A tryptophan lies in a loop of our target, an acyl carrier protein from Sphingomonas, on a surface it shares with isoleucines, glutamates and a greasy helix near the end of the chain. Our binder was a helical miniprotein of 88 residues. Every structure and outcome here is a computational prediction, and none has been checked at the bench.

Here is the target: MLDRLGLGGDGDEIEAIEDVERDFHVKIETTTAIEWRTVGDVYNALLLVLPDYVKAQPTTWRRFCRALCQVTGDDPEAVGRDTILIGRPWGVIAGIRRLFGR

And here is the starting binder: MRRLEQLIVRYFELVKEDPKKYKDEIFETADQIVNIVEGSTFSSEMNAFLAHAFFAMLLNLRKLIDSPAKQEVYDRLFKLFKRVKRNA

Computed backbone of the complex, before any changes:
Amino acid sequence: MLDRLGLGGDGDEIEAIEDVERDFHVKIETTTAIEWRTVGDVYNALLLVLPDYVKAQPTTWRRFCRALCQVTGDDPEAVGRDTILIGRPWGVIAGIRRLFGR
Amino acid sequence: MRRLEQLIVRYFELVKEDPKKYKDEIFETADQIVNIVEGSTFSSEMNAFLAHAFFAMLLNLRKLIDSPAKQEVYDRLFKLFKRVKRNA
């Protein structure tokens, strides 16, 4: 299972999300993106906007991983729900407390 | 540092409340964050935090651009995102 996506320095993370949106023909709600830590968090956000018949398909996770990994070059079959998307595993909220003393 | 923290908290408070209603204030806050970060250098740990925050900000802002001035803020933030990721 892949620990972290192998995203480069070119802003590939934004493009990866855009590729998912393009593949599924949806716009993912990003008001909670500050809370996203893992690939599974993005997938849950995708599920909120997918039609029921799409999210019920057994292949939807694999389709998502293929779209997500298109720009990163990672093996989509190695991606898990707990694969780290970006940053530190403790997320932005914990980062505010740690770095700014809150 | 305290100013930067306050602006980041403010940004996400506005996005949580209503991104379309507060679109102009959101971009103004992002512009102020960009101004501070462009003029500073940070630890690897702080750059990792900023990379995560900027990722979320870019995802929010890209849907809210309605003017060349907003596009400029977005583009500057995107350049900073690449820099802080590289230095994380």

The binder laid its third helix across the site, with the first and fourth helices on either side. A script chose the mutations, all in the binder, and each variant was compared with the best design up to then, which we call the baseline.

## F55S

We began with F55S, which was inferior by the score. In the third helix, F55 had rested against target E13, I14, I17, L85 and I86. Serine only grazed E13, I14 and I86, presumably leaving a largely hydrophobic patch uncovered.

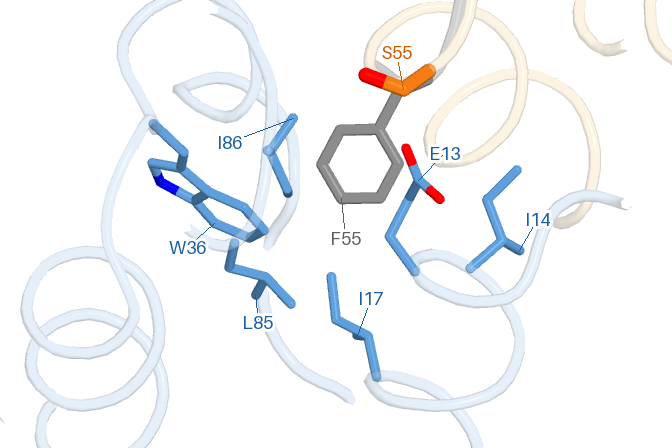
F55S beside target E13, I14, I17, L85 and I86, with the old side chain gray, the new one orange and the target blue. Only one of the repeated predictions is pictured each time, with dashes for its possible hydrogen bonds; the text goes by what most predictions agree on, which may be fewer bonds.

## F78W

In the fourth helix, F78W scored about level with the baseline. Phenylalanine had touched target G11 and I14, and tryptophan kept only I14. The larger ring apparently found nothing more to cover.

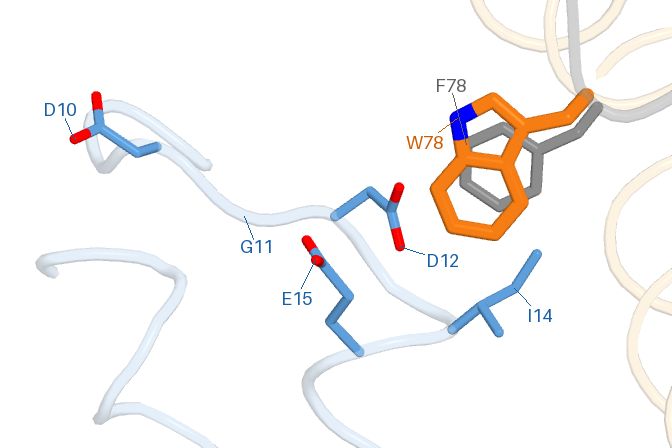
F78W with target G11, D12 and I14.

## H52F

By the score, H52F was inferior. This third-helix histidine had hydrogen-bonded to the backbone of target W36, our tryptophan, while touching I86, G91 and V92. Phenylalanine lay against target I34, W36, I86 and R88, but its ring has no polar atom for that bond. This loss may explain the result, although the binder's first residues also lost contact with target F100.

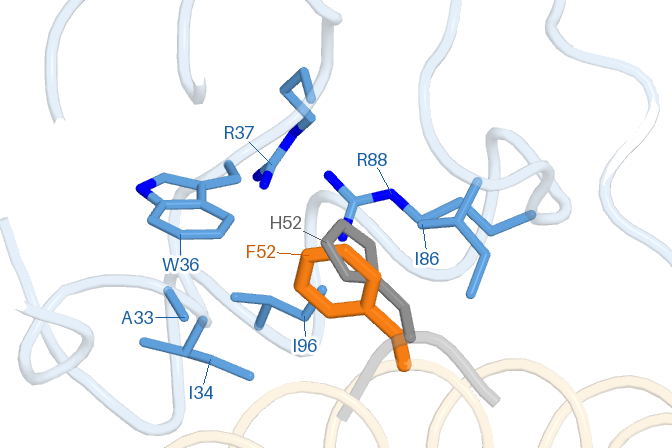
H52F among target I34, W36, I86 and R88.

## E45D, H52W and F55L

Together, E45D, H52W and F55L were far inferior by the score. Shortening E45 removed its salt bridge to target R98. W52 bonded to the backbone of target I34 instead of W36, and leucine at 55 fell short of target I17 and L85. Three third-helix positions changed at once, so we cannot apportion the damage.

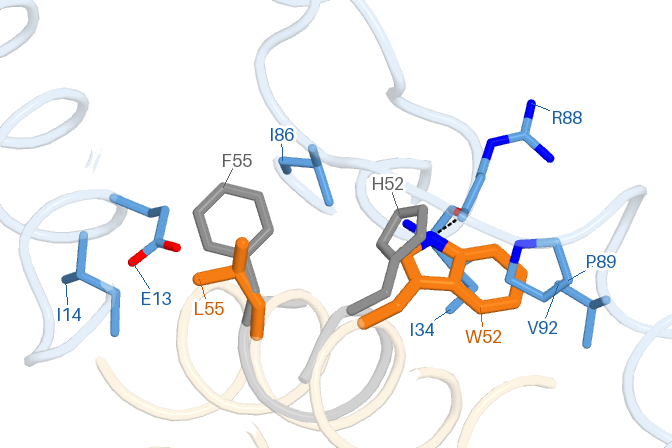
H52W and F55L near target E13, I14, I34, I86 and V92.

## I26M, M46Q and E72K

The combination of I26M, M46Q and E72K was superior by the score. Positions 26 and 72, in the second and fourth helices, made no lasting target contact before or after. In the third, glutamine kept methionine's contacts with target L99 and F100, and its polar tip added a hydrogen bond to the L99 backbone. Binder R2 and L4 also engaged target F100, while E5 lost its salt bridge to target R102.

The new bonding is a tempting explanation, but no mutation was tried alone. All three went into the new baseline.

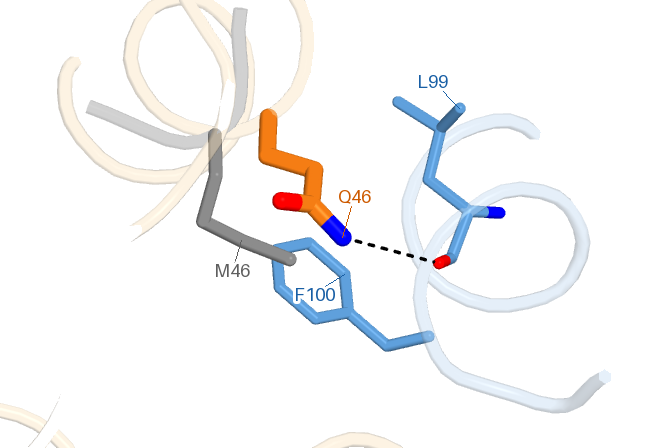
M46Q next to target L99 and F100.

## F49Y

F49Y left the score essentially unchanged. From the third helix, phenylalanine had covered target V92, G95, I96 and L99. Tyrosine traded I96 for P89 and kept the rest, with no hydrogen bond to show for its hydroxyl.

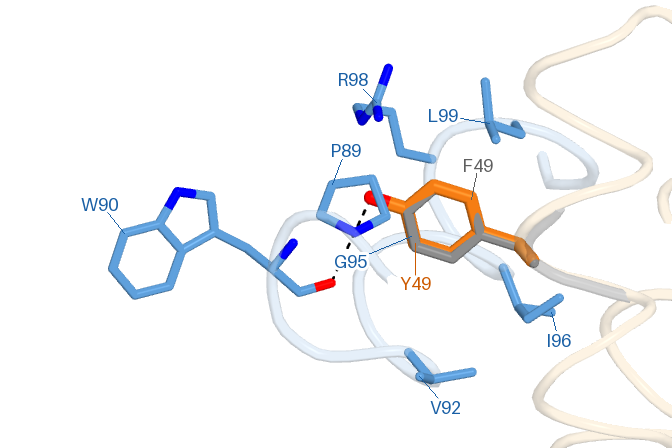
F49Y against target P89, V92, G95, I96 and L99.

## M1H

At the start of the chain, M1H made no real difference to the score. Histidine leaned on target F100 as methionine had, suggesting an undemanding contact.

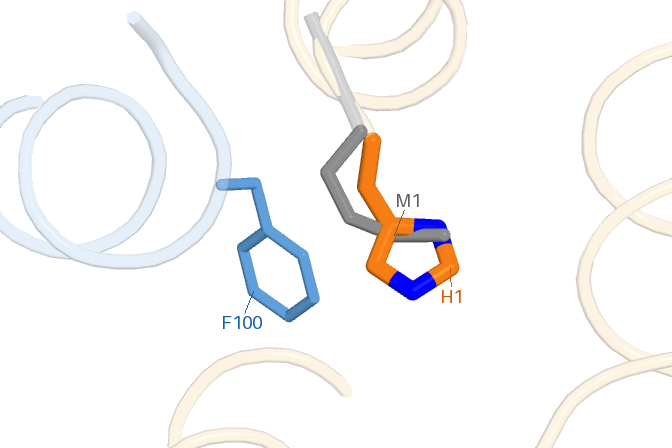
M1H beside target F100.

## M1H, N60E and F78K

When M1H came with N60E and F78K, the score again held steady. H1 still touched target F100. In the third helix, N60 had bonded to both the side chain and backbone of target T30; glutamate kept the side-chain bond and reached the T31 backbone. Lysine at 78 gave up target G11, stayed against I14 and formed a salt bridge with D12. New polar contacts thus brought this set no net gain.

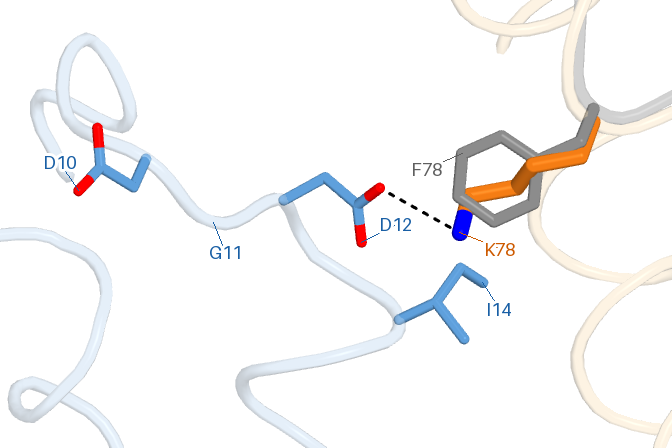
F78K with target G11, D12 and I14.

## F12W, Q46I and F49Q

F12W, Q46I and F49Q gave a variant that was inferior by the score. In the first helix, W12 kept target I34 and exchanged I93 for I96 and F100. Isoleucine at 46 lost glutamine's hold on target L99 and F100. Q49 left its hydrophobic partners, touching target W90 and bonding to the G91 backbone. Binder M1, R2 and L4 also let go of target F100. The packing around the target's last helix seems to have been upset, though we cannot blame one mutation.

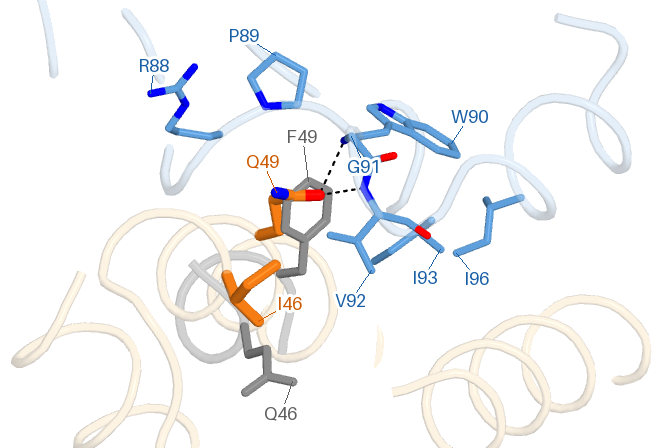
F49Q and Q46I near target W90, G91, V92 and I96.

## E17K

Reversing a first-helix charge with E17K was neutral by the score. Neither side chain made steady contact with the target, which probably explains the indifference.

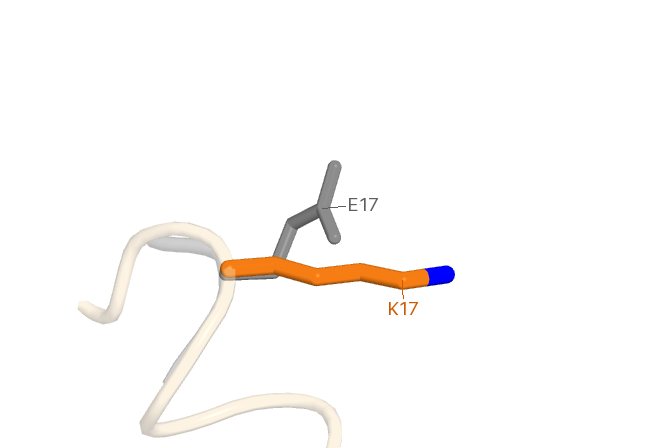
E17K, with no target residue near enough to be drawn.

## I8F, Q46G and L50I

The variant with I8F, Q46G and L50I roughly tied with the baseline. Position 8, in the first helix, still touched target I96, and position 50, in the third, still touched F100. Glycine at 46 lost the hydrogen bond to target L99 and only brushed L99 and F100. So that bond was dispensable, at least in this company, and we should be wary of crediting it with the earlier gain.

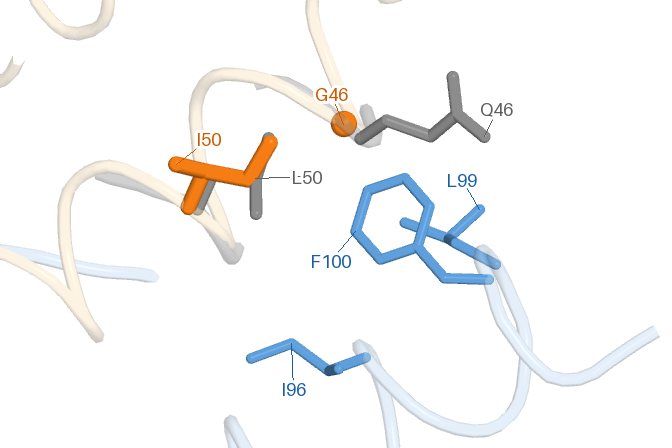
Q46G and L50I with target I96, L99 and F100.

## F55K, L59Q and F81Y

With F55K, L59Q and F81Y, the design was far inferior by the score. In the baseline, F55 and its third-helix neighbor L59 together covered target E13, I14, I17, T30, W36 and I86, while F81, in the fourth helix, touched G11 and I86. The variant could not be placed reliably on the target, so we have no new contacts to read. Putting charged and polar groups into a hydrophobic center is a plausible cause.

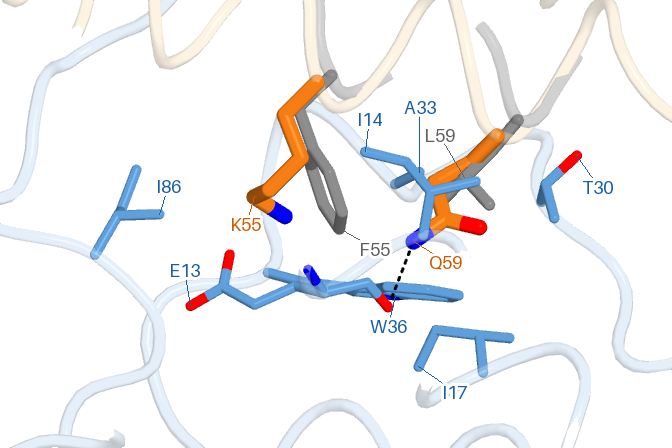
F55K and L59Q with target I14, I17, T30, W36 and I86.

## R62P

R62P scored much the same as the baseline. At the end of the third helix, arginine had formed salt bridges with target E18 and E21, and proline kept no contact. Binder L59 and N60 gained contacts with target T30, which may have compensated; exposed salt bridges also often contribute little.

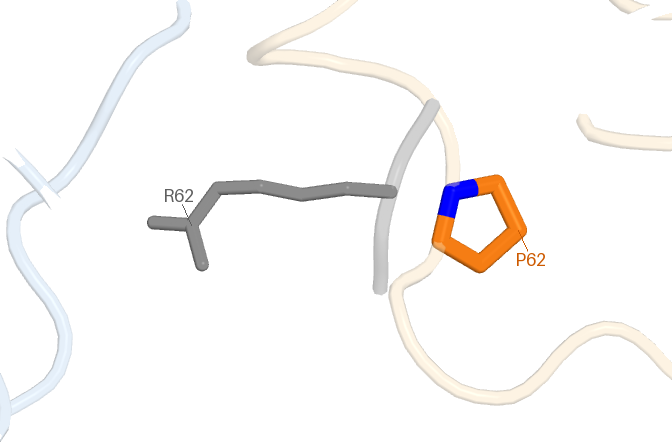
R62P, with the old binder laid onto the new pose and no target residue near enough to be drawn.

## F55W

The score put F55W down as inferior. Phenylalanine had been touching target E13, I14, W36 and I86. Tryptophan added I17, L85 and a hydrogen bond to the E13 backbone, but lost I14, and binder L59 came away from target W36. Since serine had also done worse, I infer that fit matters here more than sheer bulk.

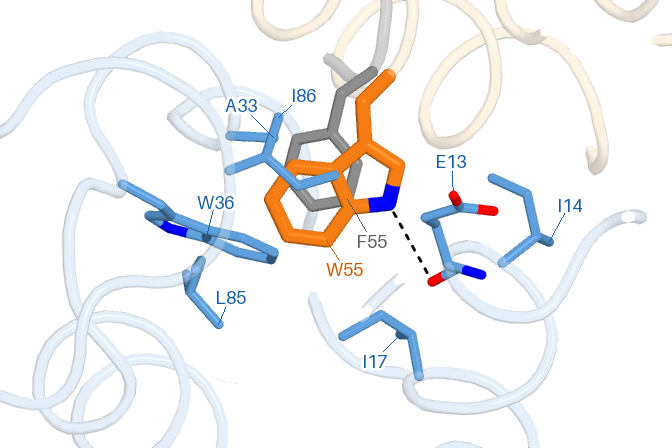
F55W among target E13, I14, I17, W36, L85 and I86.

## F78Y

F78Y proved superior by the score. Like phenylalanine, tyrosine lay on target I14, but it exchanged G11 for D12, both touching that aspartate and hydrogen-bonding to it. Binder F55 also picked up target I17.

Recall that tryptophan made no bond to target D12, and that lysine reached it without net benefit, albeit among other mutations. The advantage may lie in pairing a compact ring with a well-placed hydroxyl. F78Y joined the baseline.

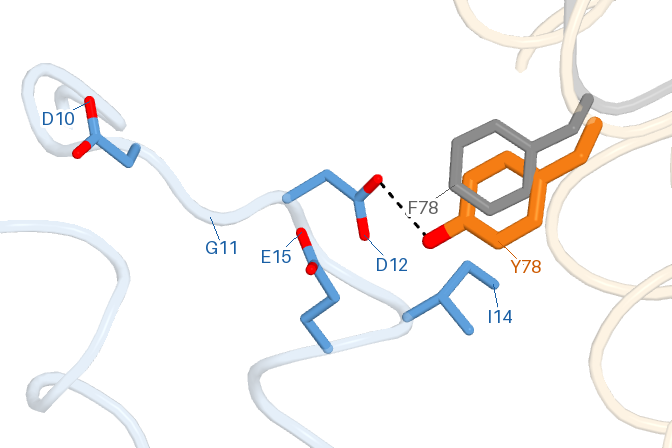
F78Y beside target D12 and I14.

## R10L, F49Y and N60Q

Combining R10L, F49Y and N60Q barely moved the score. Position 10, in the first helix, stayed clear of the target. Y49 again lost target I96, while keeping R88, V92, G95 and L99. Glutamine at 60 retained the bond to the backbone of target T30 and replaced the side-chain bond with simple packing. Both interface positions seemed to accept a close relative.

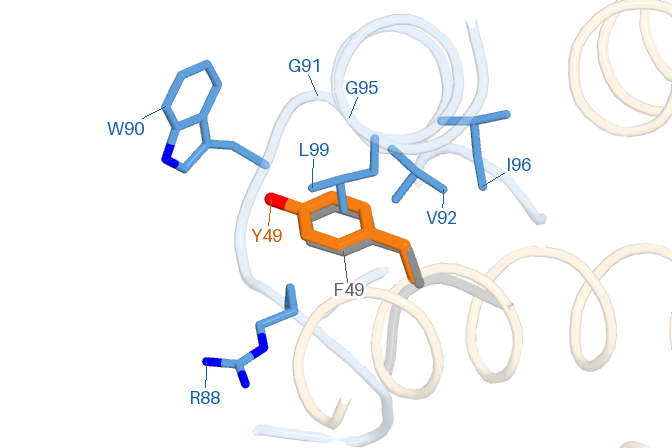
F49Y with target R88, V92, G95, I96 and L99.

## R2P, F42W and K63R

R2P, F42W and K63R together came out about even with the baseline. Proline, lacking an amide hydrogen, lost the backbone bond between position 2 and target F100. In a binder loop, W42 touched F100 as phenylalanine had. In another, R63 reproduced lysine's salt bridge to target E21, its contact with K27 and its bond to the I28 backbone, so much of the local chemistry survived.

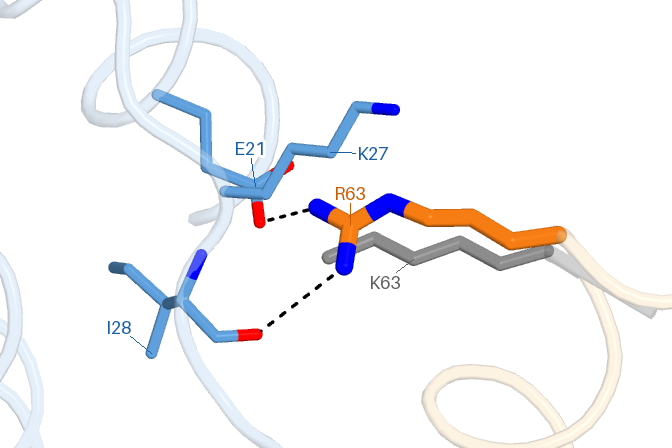
K63R with target E21, K27 and I28.

## What the target asks for

The best design carried I26M, M46Q, E72K and F78Y. It was far superior to the start by the score, and its interface was predicted with confidence.

Here is its sequence: MRRLEQLIVRYFELVKEDPKKYKDEMFETADQIVNIVEGSTFSSEQNAFLAHAFFAMLLNLRKLIDSPAKQKVYDRLYKLFKRVKRNA

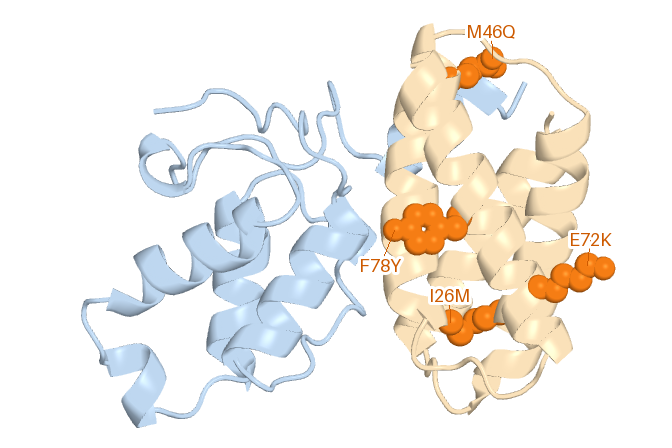
The final complex, with the target pale blue, the binder pale orange and the side chains that differ from the start as orange spheres.

The predictions favor a hydrophobic center on the binder's third helix. They prefer phenylalanine at 55, over target I14, I17, W36 and I86, with L59 beside it, although that leucine was never changed alone. At 52 they favor histidine, which can bond to the backbone of target W36.

On one flank, they favor tyrosine at 78, covering target I14 and bonding to D12. On the other, phenylalanine or tyrosine at 49 suited the target's last helix, with smaller contributions likely from the binder residues around target F100. Q46 belongs to the best design, but its own share remains unproven.

The polar rim looked more forgiving: position 60 accepted other hydrogen-bonding side chains, 63 took either positive residue, and the salt bridges from 62 could be spared. What the predictions discourage is shrinking or enlarging F55, replacing H52 with a bulkier aromatic, and, less certainly, putting polar side chains at 49, 55 or 59.